Target, a WYL domain-containing protein from Actinomycetes (possibly a single domain of it): MNTWPCQAEVILDRPAHEVIPYVRDGLVEALDSSRSRLQLGAWSWAGLAATLARWDADIEVVSPAELRAAFADLADRAKRAAGSGPAVRPLGE

Starting antibody Fv: VH: QVQLQQSGPEVVKPGASVKMSCKASGYTFTKYLMHWVRQKPGQGLDWIGYIYIQYGYTDYDEKFKGKATLTSDTSTSTAYMELSSLRSEDTAVYYCARGSNVVQVTRRFDYWGQGTLVTVSS VL: DIVMTQSPDSLAVSLGERVTMNCKSSQSLLDDLNRRNYLAWYQQKPGQSPKLLIYWASTRESGVPDRFSGSGSGTDFTLTISSVQAEDVAVYYCQQYDDGITFGGGTKLEIK

The predicted pose of the binder on its target:
Amino acid sequence: MNTWPCQAEVILDRPAHEVIPYVRDGLVEALDSSRSRLQLGAWSWAGLAATLARWDADIEVVSPAELRAAFADLADRAKRAAGSGPAVRPLGE
Amino acid sequence: QVQLQQSGPEVVKPGASVKMSCKASGYTFTKYLMHWVRQKPGQGLDWIGYIYIQYGYTDYDEKFKGKATLTSDTSTSTAYMELSSLRSEDTAVYYCARGSNVVQVTRRFDYWGQGTLVTVSS
Amino acid sequence: DIVMTQSPDSLAVSLGERVTMNCKSSQSLLDDLNRRNYLAWYQQKPGQSPKLLIYWASTRESGVPDRFSGSGSGTDFTLTISSVQAEDVAVYYCQQYDDGITFGGGTKLEIK
């Protein structure tokens, strides 16, 4: 019985045997020899996206849209960290 | 109804190997991890390792690497553990255990076999 | 490795008494992202295999009587039996499943 407010289904470009050791609670199914389907939850969408981003692999969000939005936000932060960031913040704050 | 039926007790000499079984019924065998746990006489519980049945992937606690080998036979819904180079300190009850229902990759154990007693004596 | 320490080692109580027993981990079992404590409690009656009682520190497994409850978070956890019955004679183990799998040493409950 899961009580997480944020629950998602994703496809991760990793074989299931590489994923299972790092999942403490959730569903991991092999989609094929190189990809896994995961059903996981968290208390925040940003947290769930960050958890999934730990794998150095492509991720497809099957559901829901809130997780896609969280990945978009994460991509913006990652782009700024790489030095392609937004306009300079105002001084005097 | 989920059941895990383990093979009967074994008495072996030091240096021998033993292979025990855990026959599963009442659920989709290939979709779950099967864990193994040791309990020495009068002592607590030690996790040994698991096998992901569908792929044969295994992981072991460090102290059981080289000692335990986990395998399975999906046609008979049976998991196996082989223990090698047995010593008197390996005398214990060995349990198979499944993760909680509906969750494939969980490290808490909702169903346990009845245990297999292995006695190592000269 | 996360070390699990249970106390007391044993206790004896009268039927109907409230019992508490403790489990302490060497590091926090709380996952900040999903707000779960990866701690379970097991009951092992004499001559039997362990039986899951509680998971996520406080969630009762299906079929476990309401007199069993778990509480605590982080590093300190408690199993409570609100009114001990004769069939509760057992050793109780806590288990962490946050990083690897380790068990506590057990607390033996007896009826005096």

The site centers on target Ile20 through Ala30, with Trp4 and Trp43 alongside. The heavy chain covers Ile20 and Val28, the light chain meets Arg24 and the tryptophans, and both reach Asp25. Binder residues carry H: or L: for heavy or light chain, target residues have no prefix, and numbering is sequential along each chain. All structures and binding outcomes here are computed predictions, not measurements.

Round 1 takes the starting design as the baseline and puts isoleucine in place of H:Tyr52, arginine in place of H:Tyr57, methionine in place of L:Arg36 and glycine in place of L:Tyr97. Predicted binding is weaker. In the baseline, H:Tyr52 rests on Ile20 and hydrogen-bonds to the Val28 backbone, H:Tyr57 meets His17, L:Arg36 touches Trp4 and pairs with Asp25, and L:Tyr97 grazes Arg24. The variant cannot be placed reliably, and no single substitution can be blamed.

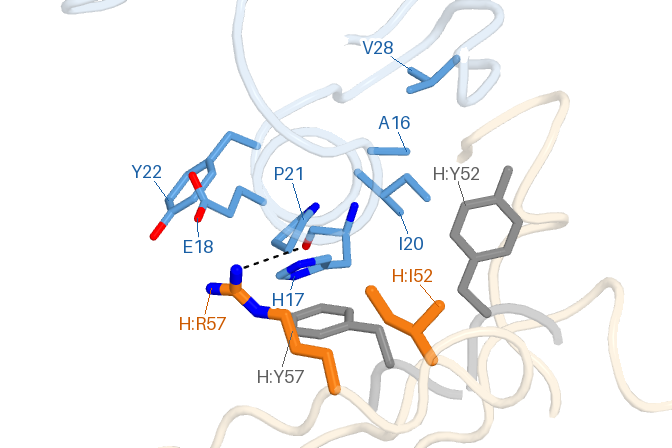
Arginine in place of H:Tyr57 and isoleucine in place of H:Tyr52, with old side chains gray, new ones orange, and target residues including His17, Ile20 and Val28 blue. Each close-up shows one of several predicted models, with close polar atoms joined by dashes; the text goes by what most predictions agree on, which may be fewer bonds.

Round 2 tries serine in place of H:Lys31, lysine in place of L:Leu33, tyrosine in place of L:Arg36 and phenylalanine in place of L:Tyr38. The variant is predicted to bind worse, and the baseline stays. H:Lys31 only skims Glu29, but L:Leu33 fits against Gly47 and Thr51, and L:Tyr38 against Arg24 and Asp25. Charge at the leucine's position or loss of the L:Arg36 salt bridge could be costly, though there is no dependable model to check.

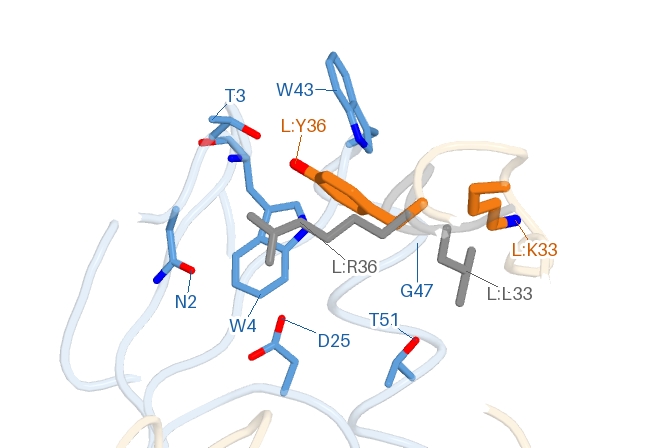
Lysine in place of L:Leu33 and tyrosine in place of L:Arg36, overlaid on the baseline pose near target Trp4, Asp25, Trp43 and Thr51.

Round 3 puts threonine in place of L:Asn34, in CDR-L1. The predicted effect is positive. Both residues lie against Trp4 and use their backbone to hydrogen-bond with Trp4 and Trp43, so the contacts do not explain the gain. Threonine's branched side chain may help hold the loop in shape. L:Thr34 enters the baseline.

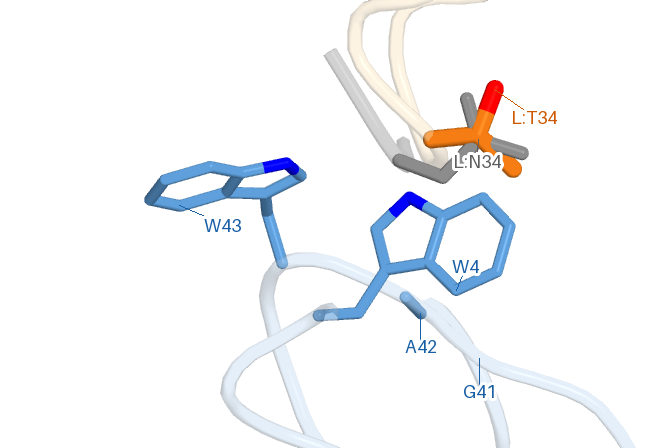
Threonine in place of L:Asn34, beside target Trp4 and Trp43.

Round 4 tests phenylalanine in place of H:Tyr57, in CDR-H2. Predicted binding is about the same. The ring keeps its contacts with Ala16 and His17 and also reaches Ala30, which suggests that the hydroxyl contributes little. The baseline retains tyrosine.

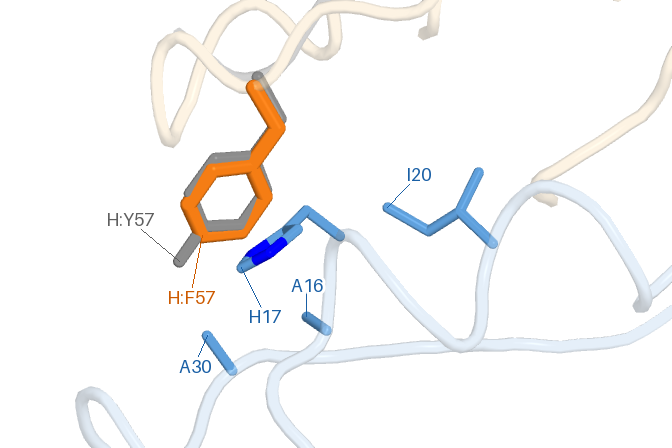
Phenylalanine in place of H:Tyr57, near target Ala16, His17 and Ala30.

Round 5 places serine in place of L:Tyr38, in CDR-L1. This is predicted to destabilize the complex greatly and is dropped. The tyrosine lies against Arg24, while the serine variant has no trustworthy binding geometry. Serine is probably too small to replace the broad surface that a ring offers an arginine.

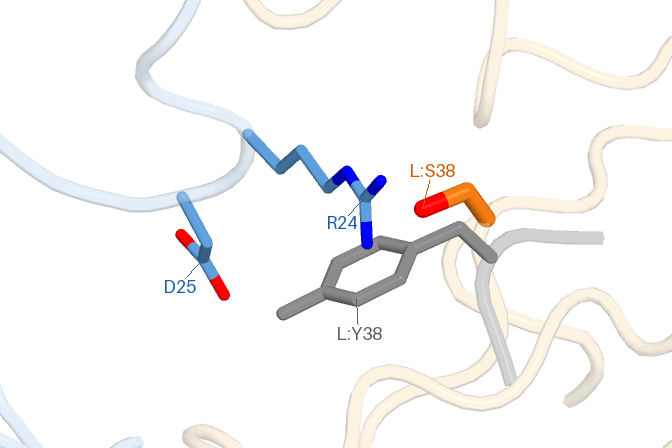
Serine in place of L:Tyr38, with target Arg24 and Asp25.

Round 6 introduces asparagine in place of H:Arg107, in CDR-H3. Predicted binding is far weaker, so arginine stays. It donates a hydrogen bond to the Pro21 backbone, which the much shorter asparagine may be unable to reach. The variant's placement is too uncertain to confirm this.

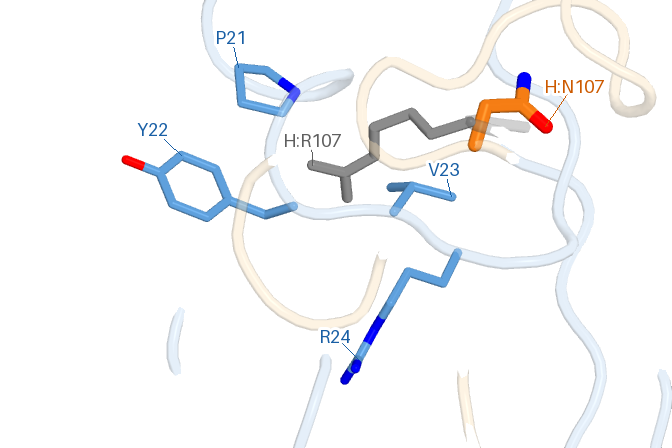
Asparagine in place of H:Arg107, alongside target Pro21 through Arg24.

Round 7 tries leucine in place of H:Tyr57. The predicted effect is negative, and the baseline holds. Leucine keeps His17 but loses Ala16, and new contacts from L:Trp56 to Trp4 and L:Thr59 to Asn2 do not compensate. Since phenylalanine is tolerated, this helical patch seems to prefer a flat ring to a branched aliphatic group.

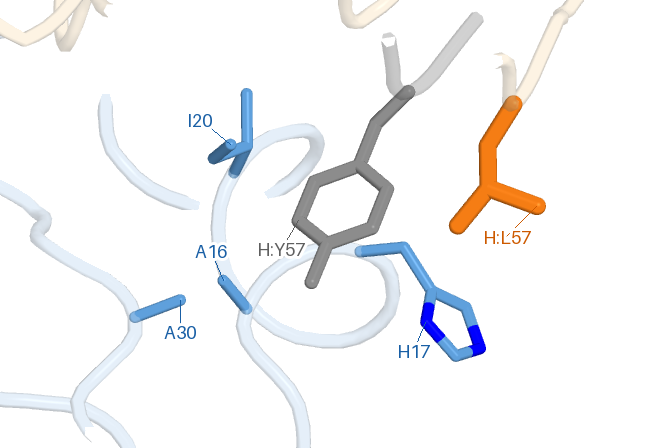
Leucine in place of H:Tyr57, near target Ala16, His17 and Ile20.

Round 8 combines phenylalanine in place of H:Tyr57, histidine in place of H:Val103, asparagine in place of H:Gln104 and asparagine in place of L:Asp99. The combination is predicted to bind better and becomes the baseline. In CDR-H3, the old valine and glutamine only brush the target. Now H:His103 lies against Asp25 and Gly26 and hydrogen-bonds to the Gly26 backbone, while H:Asn104 meets Leu27 and bonds to the Val28 backbone. H:Phe57 again adds Ala30, and neither residue at L:99 makes a lasting contact. The new backbone bonds are a plausible source of the gain, but this round cannot separate the substitutions.

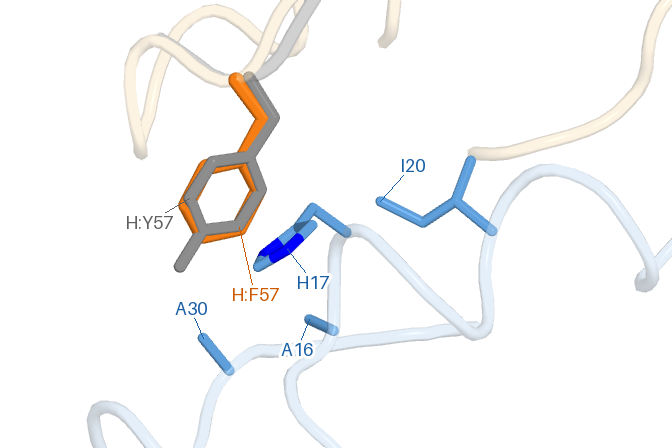
Phenylalanine in place of H:Tyr57, with target Ala16, His17, Ile20 and Ala30.

Round 9 puts glutamate in place of H:Arg108, in CDR-H3. The substitution is predicted to destabilize the complex and is not kept. Arginine forms a salt bridge with Asp25, whereas glutamate finds no stable partner. L:Arg36 picks up a bridge to Asp25, but L:Trp56 loses its hold on Asp25 and Trp4. A negative charge near the target's aspartate probably unsettles this cluster.

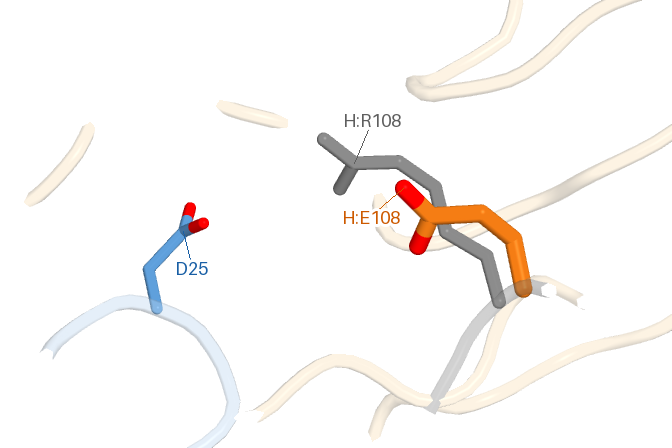
Glutamate in place of H:Arg108, with target Asp25.

Round 10 tests tyrosine in place of L:Asp98, in CDR-L3. Predicted binding is stronger, and L:Tyr98 joins the baseline. The aspartate's salt bridge with Arg24 gives way to a tyrosine that lies against Arg24 and hydrogen-bonds to it through its own backbone. L:Asn99 gains a hydrogen bond to Arg24, while L:Asp31 loses its packing there but keeps its salt bridge. With the charge still paired, a ring may be worth more than another carboxylate.

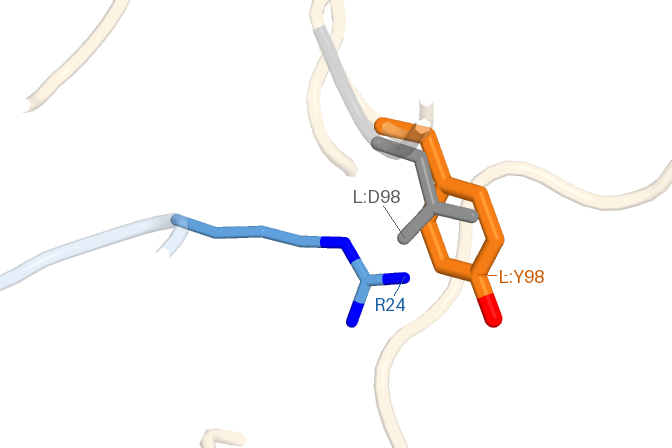
Tyrosine in place of L:Asp98, beside target Arg24.

Round 11 brings phenylalanine in place of both H:Tyr52 and H:Tyr55, threonine in place of L:Tyr97 and arginine in place of L:Tyr98. The variant is predicted to bind far worse, leaving the baseline unchanged. Without their hydroxyls, the CDR-H2 rings lose their hydrogen bonds to the Val28 and Ala30 backbones. H:Tyr50 also leaves Ile20, and H:Phe57 leaves Ala16 and Ala30. L:Arg98 keeps the tyrosine's contacts but sets a positive charge beside Arg24, while L:97 remains peripheral. Lost bonds and repulsion may both contribute, outweighing new contacts from H:His103 to Glu29 and L:Arg36 to Asp25.

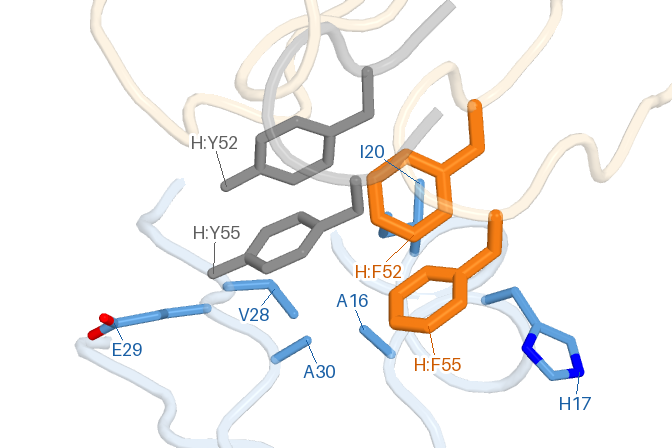
Phenylalanine in place of H:Tyr52 and H:Tyr55, near target Ile20, Val28 and Ala30.

Round 12 sets aspartate in place of H:Tyr55, glutamine in place of H:Asn104, arginine in place of H:Val105 and asparagine in place of L:Thr34. The predicted effect is strongly negative, and none is retained. H:Val105 sits among Ile20, Val23 and Val28, a nonpolar patch likely to suit arginine poorly. The set also removes the ring against Glu29 and Ala30, alters a residue bonded to Val28 and reverses round 3. No reliable complex emerges, so the cause stays open.

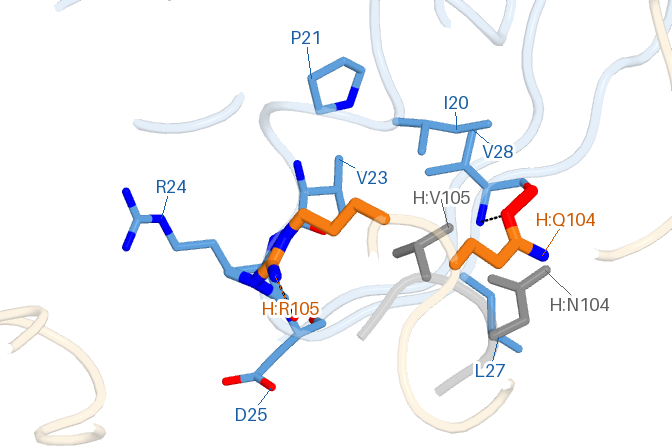
Arginine in place of H:Val105 and glutamine in place of H:Asn104, near target Ile20, Val23, Leu27 and Val28.

Round 13 tries methionine in place of H:Arg107. Predicted binding is much weaker, and arginine stays. In this baseline it rests on Ile20 and hydrogen-bonds to the Ile20 and Val23 backbones. Methionine merely grazes Ile20, and the bonds from H:Thr106 and L:Asn99 to Arg24 disappear. Methionine has length but no side-chain donor, and asparagine has a donor but little length, so the position appears to need both.

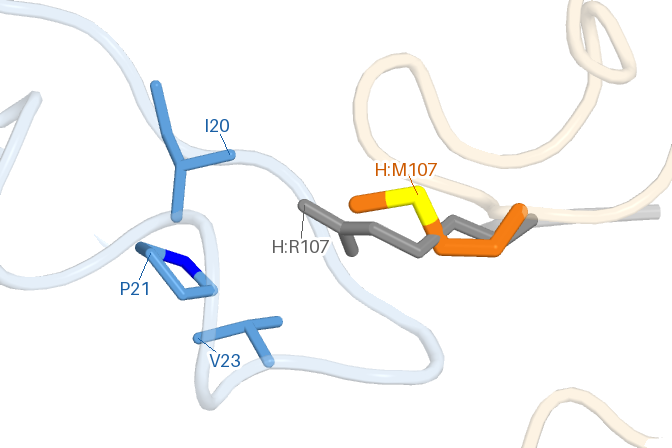
Methionine in place of H:Arg107, with target Ile20, Pro21 and Val23.

Round 14 puts valine in place of H:His103. This reversion is predicted to bind worse, so histidine remains. Valine still meets Asp25 and Gly26 but lacks the Trp4 contact and the bond to the Gly26 backbone. Hydrogen bonds from L:Tyr38 to Asp25 and L:Asn99 to Arg24 also go. This isolates one substitution from round 8 and suggests that histidine's polar ring helps in its own right.

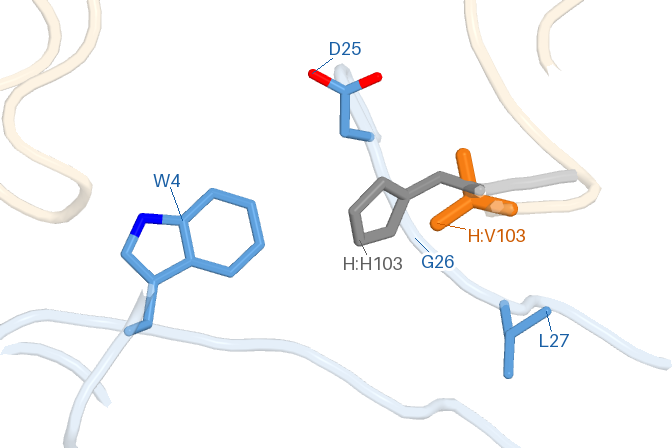
Valine in place of H:His103, near target Trp4, Asp25 and Gly26.

Round 15 introduces asparagine in place of L:Tyr98. It is predicted to destabilize the complex severely and is set aside. Asparagine hydrogen-bonds to Arg24 but does not lie against it. Although L:Asp31 regains its packing there, H:Thr106 and L:Asn99 lose their bonds to Arg24, and H:Arg107 no longer rests on Ile20. The tyrosine ring may hold Arg24 where its other partners can reach it.

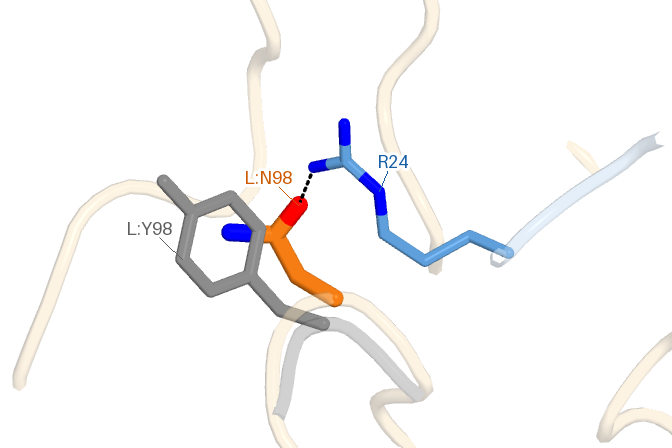
Asparagine in place of L:Tyr98, beside target Arg24.

The best design is the baseline from round 10, predicted to bind far better than the start: VH: QVQLQQSGPEVVKPGASVKMSCKASGYTFTKYLMHWVRQKPGQGLDWIGYIYIQYGFTDYDEKFKGKATLTSDTSTSTAYMELSSLRSEDTAVYYCARGSNVHNVTRRFDYWGQGTLVTVSS VL: DIVMTQSPDSLAVSLGERVTMNCKSSQSLLDDLTRRNYLAWYQQKPGQSPKLLIYWASTRESGVPDRFSGSGSGTDFTLTISSVQAEDVAVYYCQQYYNGITFGGGTKLEIK

It carries H:Phe57, H:His103, H:Asn104, L:Thr34, L:Tyr98 and L:Asn99.

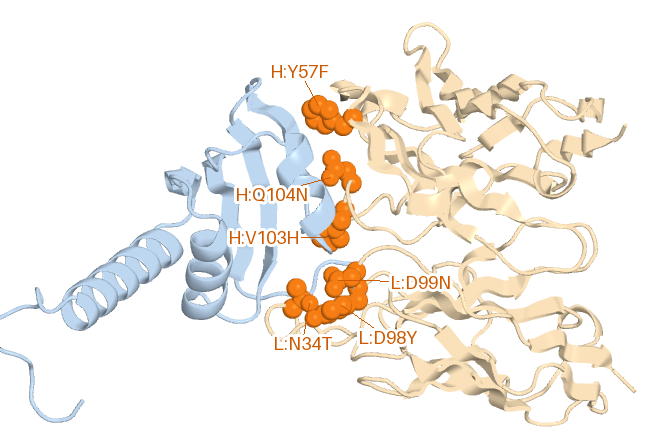
The whole final complex, with the target pale blue, the binder pale orange and side chains that differ from the start as orange spheres.

The predictions favor a binder that surrounds target Arg24 and Asp25 with rings and complementary charges: tyrosines at L:38 and L:98, with L:Asp31 pairing with Arg24 and H:Arg108 with Asp25. They also favor hydrogen bonds to the target backbone from Ile20 to Ala30, most clearly from a long donor, arginine, at H:107 and a polar ring, histidine, at H:103. Threonine is preferred to asparagine at L:34, beside Trp4, and either tyrosine or phenylalanine serves at H:57. Support for tyrosines at H:52 and H:55, asparagine at H:104 and compact nonpolar residues at H:105 and L:33 is less direct, resting on contacts and combined substitutions. The predictions argue against shrinking the rings around Arg24, placing an acid at H:108 and giving up bonds to the target backbone, and more tentatively against positive charge beside Arg24 or in the nonpolar patch of Ile20, Val23 and Val28.